# Designing a nanobody against ribosomal protein L6

The target is 50S ribosomal protein L6 from unclassified Candidatus Micrarchaeota, possibly just one domain of it.

Target sequence: MASKIKETVTIQIPQGISASLSGSMVSVSGPKGKASKNLALRGLTIKIEGSTVTLTGPLREVMTANGHIKNMLQGCKDGYSQNMKIIFAHFPMSLEVKGKALTIKNFKGERKPRVANIVGDTKVEIKGQSIVVSGPSKDDVGQTVANMRIATKIVGMDSRIFQDGIYPVKE

Starting nanobody, numbered sequentially like the target: QVQLVESGGGLVQPGGRLRLSCAASGFTFSKFLMQWYRQSPGTERELVAAISSDGSRTDYGDSVKGRFTISRDNAKTTVYLEMNSLKPEDTATYYCSAIDPDGLYWGRGTQVTVSS

The two are predicted to dock like this:
Amino acid sequence: MASKIKETVTIQIPQGISASLSGSMVSVSGPKGKASKNLALRGLTIKIEGSTVTLTGPLREVMTANGHIKNMLQGCKDGYSQNMKIIFAHFPMSLEVKGKALTIKNFKGERKPRVANIVGDTKVEIKGQSIVVSGPSKDDVGQTVANMRIATKIVGMDSRIFQDGIYPVKE
Amino acid sequence: QVQLVESGGGLVQPGGRLRLSCAASGFTFSKFLMQWYRQSPGTERELVAAISSDGSRTDYGDSVKGRFTISRDNAKTTVYLEMNSLKPEDTATYYCSAIDPDGLYWGRGTQVTVSS
């Protein structure tokens, strides 16, 4: 039995951002890209009218949808990014973006290229030995970064570490 | 909070010696590969030396091999770079770096100037 108490939350769509609804699929578009999420949560009603998103339903579901929609609005407005660094000792890597794949040649002298998938609307920009991974979805940027790390993973890293790889730069 | 603090840089004549130190804190030092990089203005950072977590493996850039020695003291959480037979081409900012599964960390750097 669904809760008898319904909560209502409104979200203001920022200037320059558009949002639409198809069934339970919320789509957002802005200067930094596009994002979408299926918000089929029990008891949740979503309305998009003008520049306002209205969420009605049980508290937990409303707060969940509110978080997702705010993240999409921020991502499409300001974007998310992660700086990466290409690290090698003796085998300079050659990187190329082909569609939704990053091809990594000459990793530790290997003849067969390694490949990292680029997730969603994430953009990978290569400048020398620096890489910027950016896009409207924090999750997609994070997953693309993880794919690059996995593609250049070195066996035995904890006990016999070689430095070659593609690493997110930390603060 | 990871912190890497380099020291020991300065001005030295060609053929001279310097010893750089990097004091590390905020992580389990003995589990990390440690590195020295250098960067001249307008260039990418380049690998100078690397040392495995237990100190058993070292690696050097071609231009410094035989002249520089990397070492670590896990009890003092410090990595060192002994620089001998310094050349004007070694002039750069030297950075300490640590690598873990979560990413790459940099120190602030220390300036080394080899002036003829």

All structures and binding changes here are computed predictions, not experimental observations.

## Trial 1: F32→Y, A50→S, D102→R

In the binder, F32 (CDR1) has no stable target contact, A50 (CDR2) grazes target Q163, and the backbone of D102 (CDR3) hydrogen-bonds to target K170. Do these substitutions give a stronger binder, a weaker one, or no change?

Prediction: Weaker. The variant has no reliable pose, so contacts cannot explain the loss. The starting design remains the baseline.

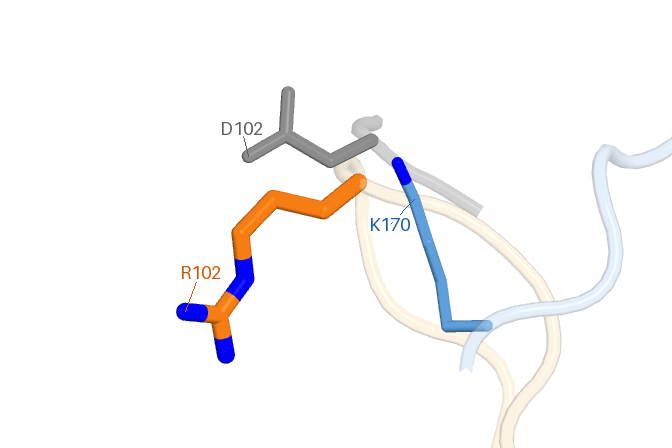
D102→R near target K170, with the old side chain in gray, the new one in orange and the target in blue. Throughout, dashed lines are the polar contacts of just the one model drawn; only those that persist from model to model count as bonds in the text.

## Trial 2: F32→Y, D102→R

Starting again from the uninvolved F32 and the K170-bonded D102, the binder now keeps A50. Does this pair improve or worsen binding?

Prediction: It improves binding and becomes the baseline. Y32 still has no stable contact, and R102 only brushes target R149, P168 and K170. Nearby, the backbone of binder P101 gains a hydrogen bond to target R149, and binder L104 packs against target V169. Binder R57 also loses an unfavorable approach to target R160, though binder D59 loses its bond to target Q163.

The benefit may come from the loops resettling. Since trial 1 differs only by A50→S, that substitution appears harmful in this setting.

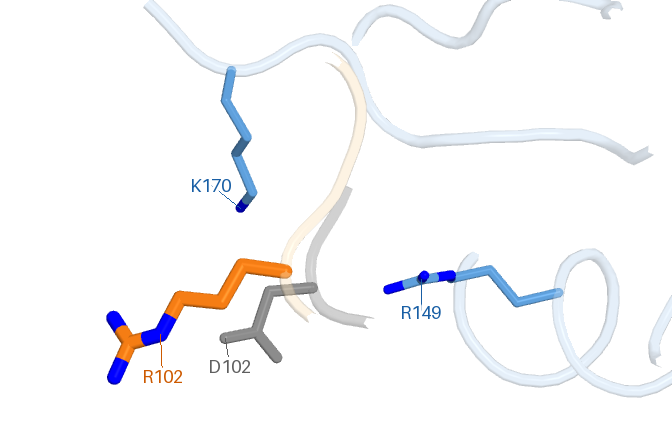
D102→R with target R149 and K170.

## Trial 3: S52→F, R102→T, L104→K

Binder S52 rests against target I161, and R102 makes only glancing contacts. Binder L104 packs against target K85, I87 and V169 and forms backbone hydrogen bonds with target P168 and K170. Imagine all three replaced: how would affinity compare?

Prediction: Far lower, with no credible pose. Lysine at 104 is a plausible culprit, since it brings a positive charge to a partly hydrophobic site flanked by target lysines.

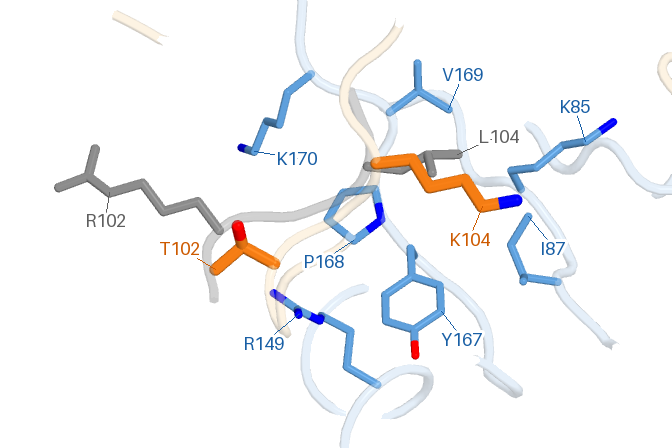
L104→K and R102→T overlaid on the baseline pose, near target K85, I87, R149 and Y167 to K170.

## Trial 4: R102→T, L104→K

Binder S52 now stays, leaving changes only to the lightly engaged R102 and to L104, which lies against target K85, I87 and V169. Is there any binding benefit?

Prediction: None; the pair is a major liability. Again no convincing pose emerges. The loss therefore does not require S52→F, although the two CDR3 substitutions remain unseparated.

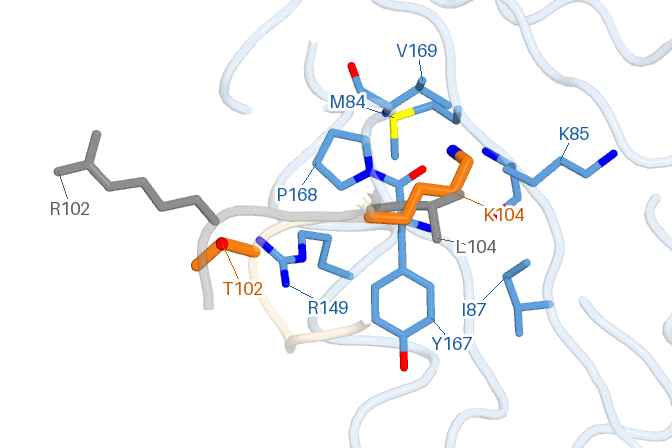
L104→K and R102→T overlaid on the baseline pose, near target K85, I87, R149, Y167, P168 and V169.

## Trial 5: Q35→I, S53→Q, Y105→E

Binder Q35 grazes target I87 and Q163, binder S53 grazes target R160, and binder Y105 packs against target K170. Is binding preserved in this variant?

Prediction: No, it is greatly reduced, and the binder cannot be placed with confidence. Glutamate could in principle pair with target K170, but any such benefit fails to rescue the combination. Which substitution does the damage is unclear.

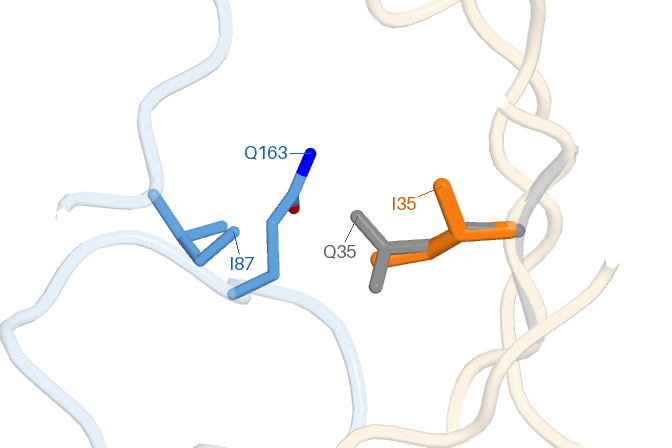
Q35→I overlaid on the baseline pose, with target I87 and Q163.

## Trial 6: L33→A, A50→S, G103→Y

Binder L33 packs against target Q163, which binder A50 just reaches. In CDR3, G103 brushes target R149, P168 and K170. Does the binder bind better with these substitutions?

Prediction: Yes, better, and all three join the baseline. A33 forms a backbone hydrogen bond with target S159 and packs against target I161, while S50 meets target F162. Y103 lies against target P168 and K170. Binder K31 and Y32 also engage target S159, and binder Q35 packs against target F162.

The smaller residue at 33 probably lets the target's S159–Q163 loop settle closer, while tyrosine supplies surface that glycine lacks. No substitution earns the credit alone, but A50→S, harmful earlier, is compatible with a gain here.

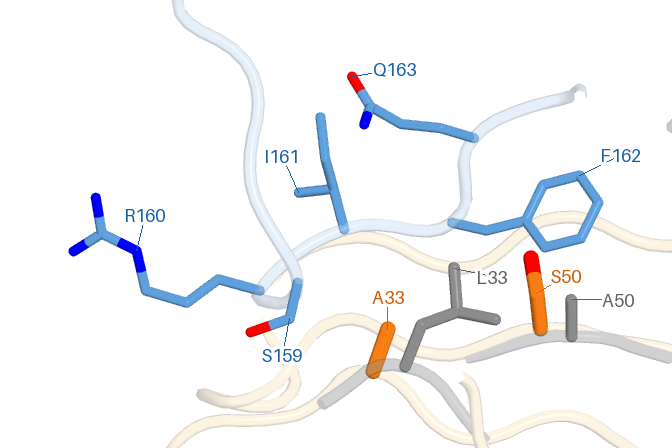
L33→A and A50→S beside target S159 to Q163.

## Trial 7: I99→A

Binder I99, in CDR3, packs against the ring of target Y167. Would you class the alanine variant as stronger, weaker or unchanged?

Prediction: Much weaker, with no dependable pose. This single substitution shows that the side chain matters to the modelled complex. Alanine is probably too short to supply the same hydrophobic packing.

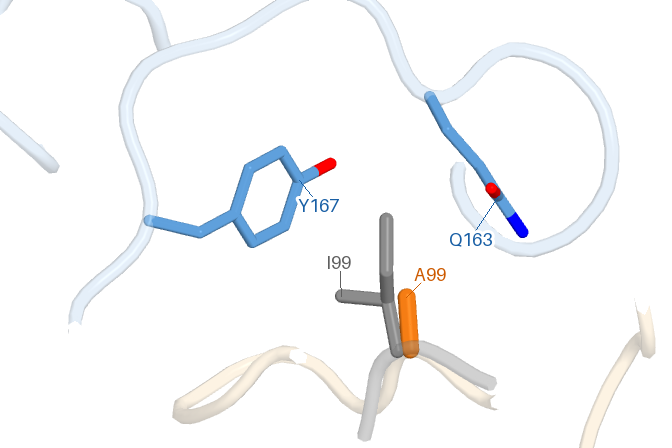
I99→A with target Q163 and Y167.

## Trial 8: D100→L

Binder D100, also in CDR3, makes no lasting contact with the target. Does leucine here help or hurt binding?

Prediction: It helps, and L100 enters the baseline. The leucine only grazes target R149. However, binder I99 gains packing with target F162, and binder Y103 with target V169. Binder L104 and Y105 give up their backbone bond and packing, respectively, with target K170.

The effect seems indirect: leucine may favor a CDR3 shape that presents its neighbors better.

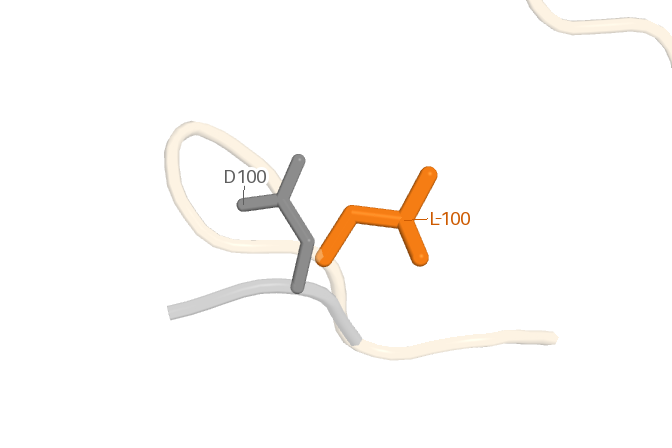
D100→L, with no target residue close enough to be drawn.

## Trial 9: S53→Y, I99→E

Binder S53 now packs against target R160 and shares a backbone hydrogen bond with it. Binder I99 contacts target F162 and Y167. Picture the baseline with just these two changes: where would its affinity fall?

Prediction: Far below the baseline's, and no trustworthy pose is found. Burying a charge against two aromatic rings is probably costly, consistent with the need for hydrophobic bulk suggested by I99→A. The effect of S53→Y cannot be separated out.

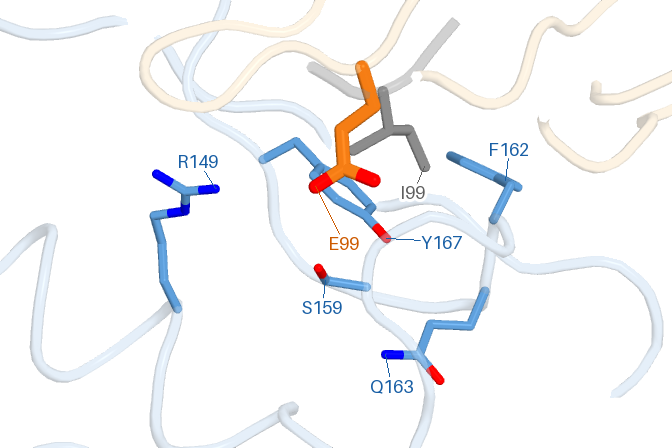
I99→E with target R149, S159, F162, Q163 and Y167.

## Trial 10: K31→M, Y105→K

The backbone of binder K31 hydrogen-bonds to target S159, while binder Y105 now barely reaches target K170. Does binding gain anything from this pair?

Prediction: No, it is a liability. M31 keeps the backbone bond, but K105 has no stable contact, and binder Y103 loses its packing with target V169. Lysine near target K170 may unsettle CDR3 through repulsion, though K31→M could also contribute.

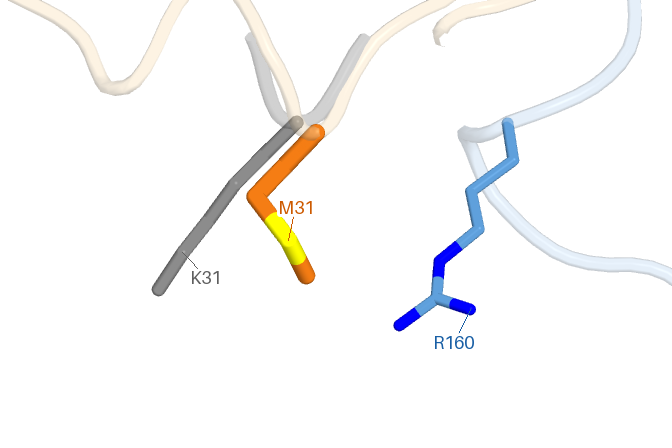
K31→M with target R160.

## Trial 11: Y32→F, A33→Q, L104→K

Binder Y32 and A33 both engage target S159, and A33 also touches target I161. Binder L104 packs against target I87, Y167 and V169, with a backbone bond to target P168. Does binding survive these substitutions?

Prediction: It is sharply reduced, with no reliable pose. Glutamine may crowd the close approach at 33. Every variant carrying L104→K fares very poorly, which casts suspicion on that charge, although it is never tested alone.

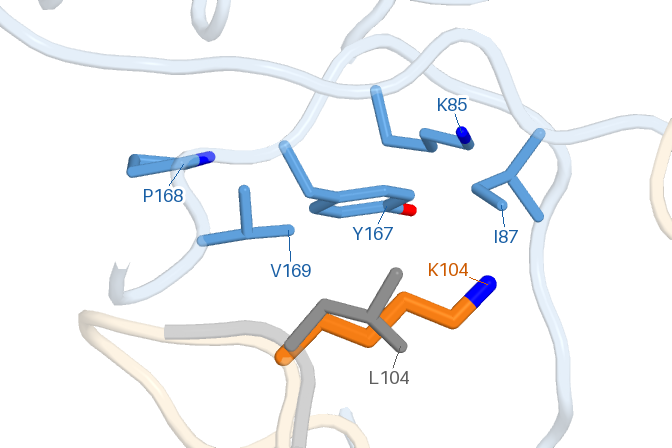
L104→K overlaid on the baseline pose, with target K85, I87, Y167, P168 and V169.

## Trial 12: Y32→W, S53→A, L104→I

Binder Y32 rests on target S159, binder S53 pairs with the backbone of target R160, and binder L104 covers target I87, Y167 and V169. Is binding better with these replacements?

Prediction: No, about the same, so the baseline stays. All three new residues keep their predecessors' contacts, although binder K31 loses its bond to target S159. The changes are probably tolerated because 32 stays aromatic, 104 stays hydrophobic, and the backbone bond at 53 needs no serine hydroxyl.

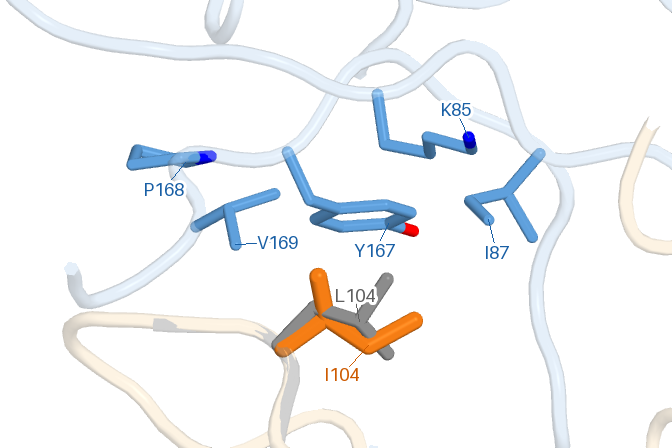
L104→I with target K85, I87, Y167, P168 and V169.

## Trial 13: A33→L, S53→A, D59→L

Binder A33 and S53 form backbone bonds with target S159 and R160, respectively. Binder D59 packs against and hydrogen-bonds to target H90. Which bin fits this variant: stronger, weaker or unchanged?

Prediction: Much weaker. L33 packs against target I161 and Q163, but both backbone bonds disappear, along with the contacts of binder K31 and Y32 to target S159. L59 meets target F162 instead of H90.

Because S53→A is tolerated in trial 12, the likelier causes are leucine at 33 pushing the target loop away, the lost polar contact at 59, or both.

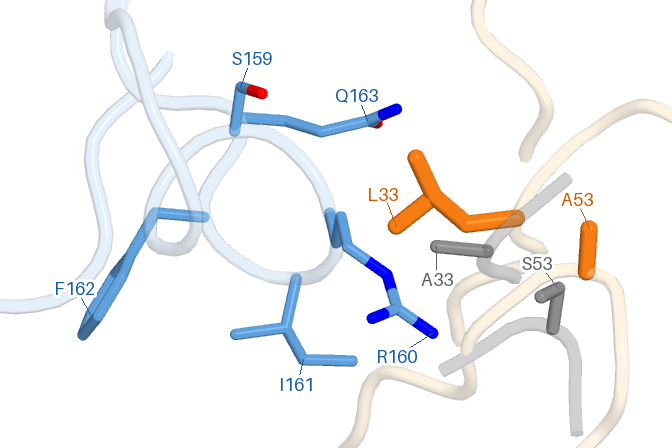
A33→L and S53→A beside target S159 to Q163.

## Trial 14: L100→F

Binder L100 makes only a glancing contact with target R149. Does phenylalanine strengthen or weaken binding?

Prediction: It weakens binding greatly. F100 has no stable target contact, and binder Y103 and L104 both lose their packing with target V169. Leucine outperforms both aspartate and phenylalanine, so hydrophobicity alone is insufficient. Side-chain shape probably influences how the loop sits.

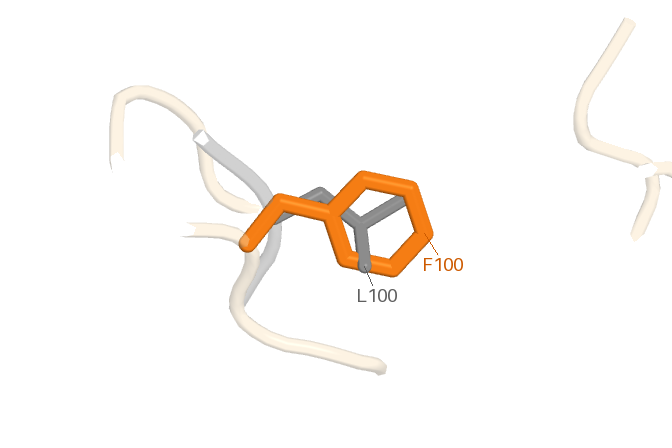
L100→F, with no target residue near enough to appear.

## Trial 15: Y103→S

Binder Y103 spans target P168, V169 and K170. If only this residue changes, how does affinity compare with the baseline's?

Prediction: It is far lower. S103 retains only the contact with target V169. Serine keeps a hydroxyl, so the likely loss is the broad ring, which suits packing against proline and the hydrocarbon stretch of lysine.

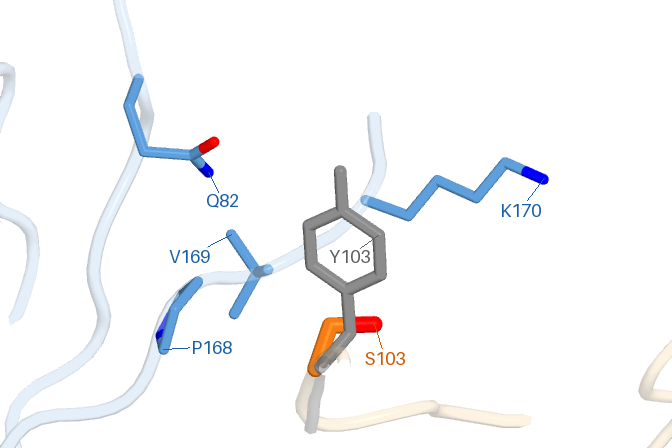
Y103→S with target Q82, P168, V169 and K170.

## What the predictions favor

The best design is that of trial 8, carrying F32→Y, L33→A, A50→S, D100→L, D102→R and G103→Y. It is predicted to bind far better than the starting design, with moderate confidence in the interface.

Final sequence: QVQLVESGGGLVQPGGRLRLSCAASGFTFSKYAMQWYRQSPGTERELVASISSDGSRTDYGDSVKGRFTISRDNAKTTVYLEMNSLKPEDTATYYCSAILPRYLYWGRGTQVTVSS

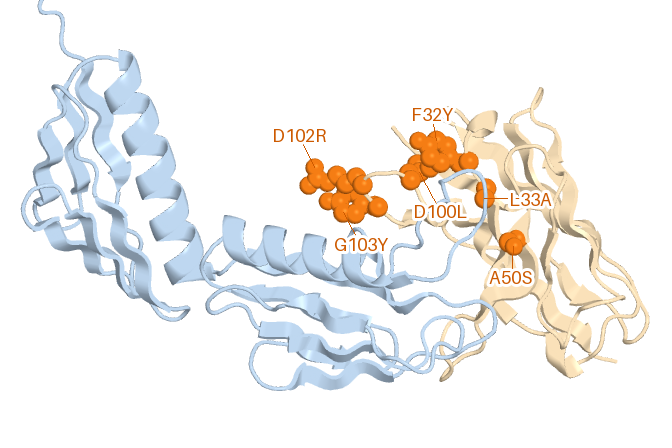
The final complex, with the target in pale blue, the binder in pale orange and side chains that differ from the start as orange spheres.

The predictions favor hydrophobic packing from CDR3. Binder 99 needs a side chain like isoleucine against target F162 and Y167, and binder 103 a large one like tyrosine across target P168–K170. Leucine or isoleucine suits binder 104, against target I87, Y167 and V169. Leucine is the best residue tried at binder 100, despite hardly touching the target.

Along target S159–F162, they favor a close backbone approach, with alanine at binder 33, a small residue at 53 and an aromatic at 32. Binder D59 offers a polar partner for target H90. These preferences are less certain because they come from combined substitutions.

The clearest things to avoid are shrinking binder 99 or 103 and placing phenylalanine at 100. Charges at 99 or 104 and larger side chains at 33 also look unfavorable.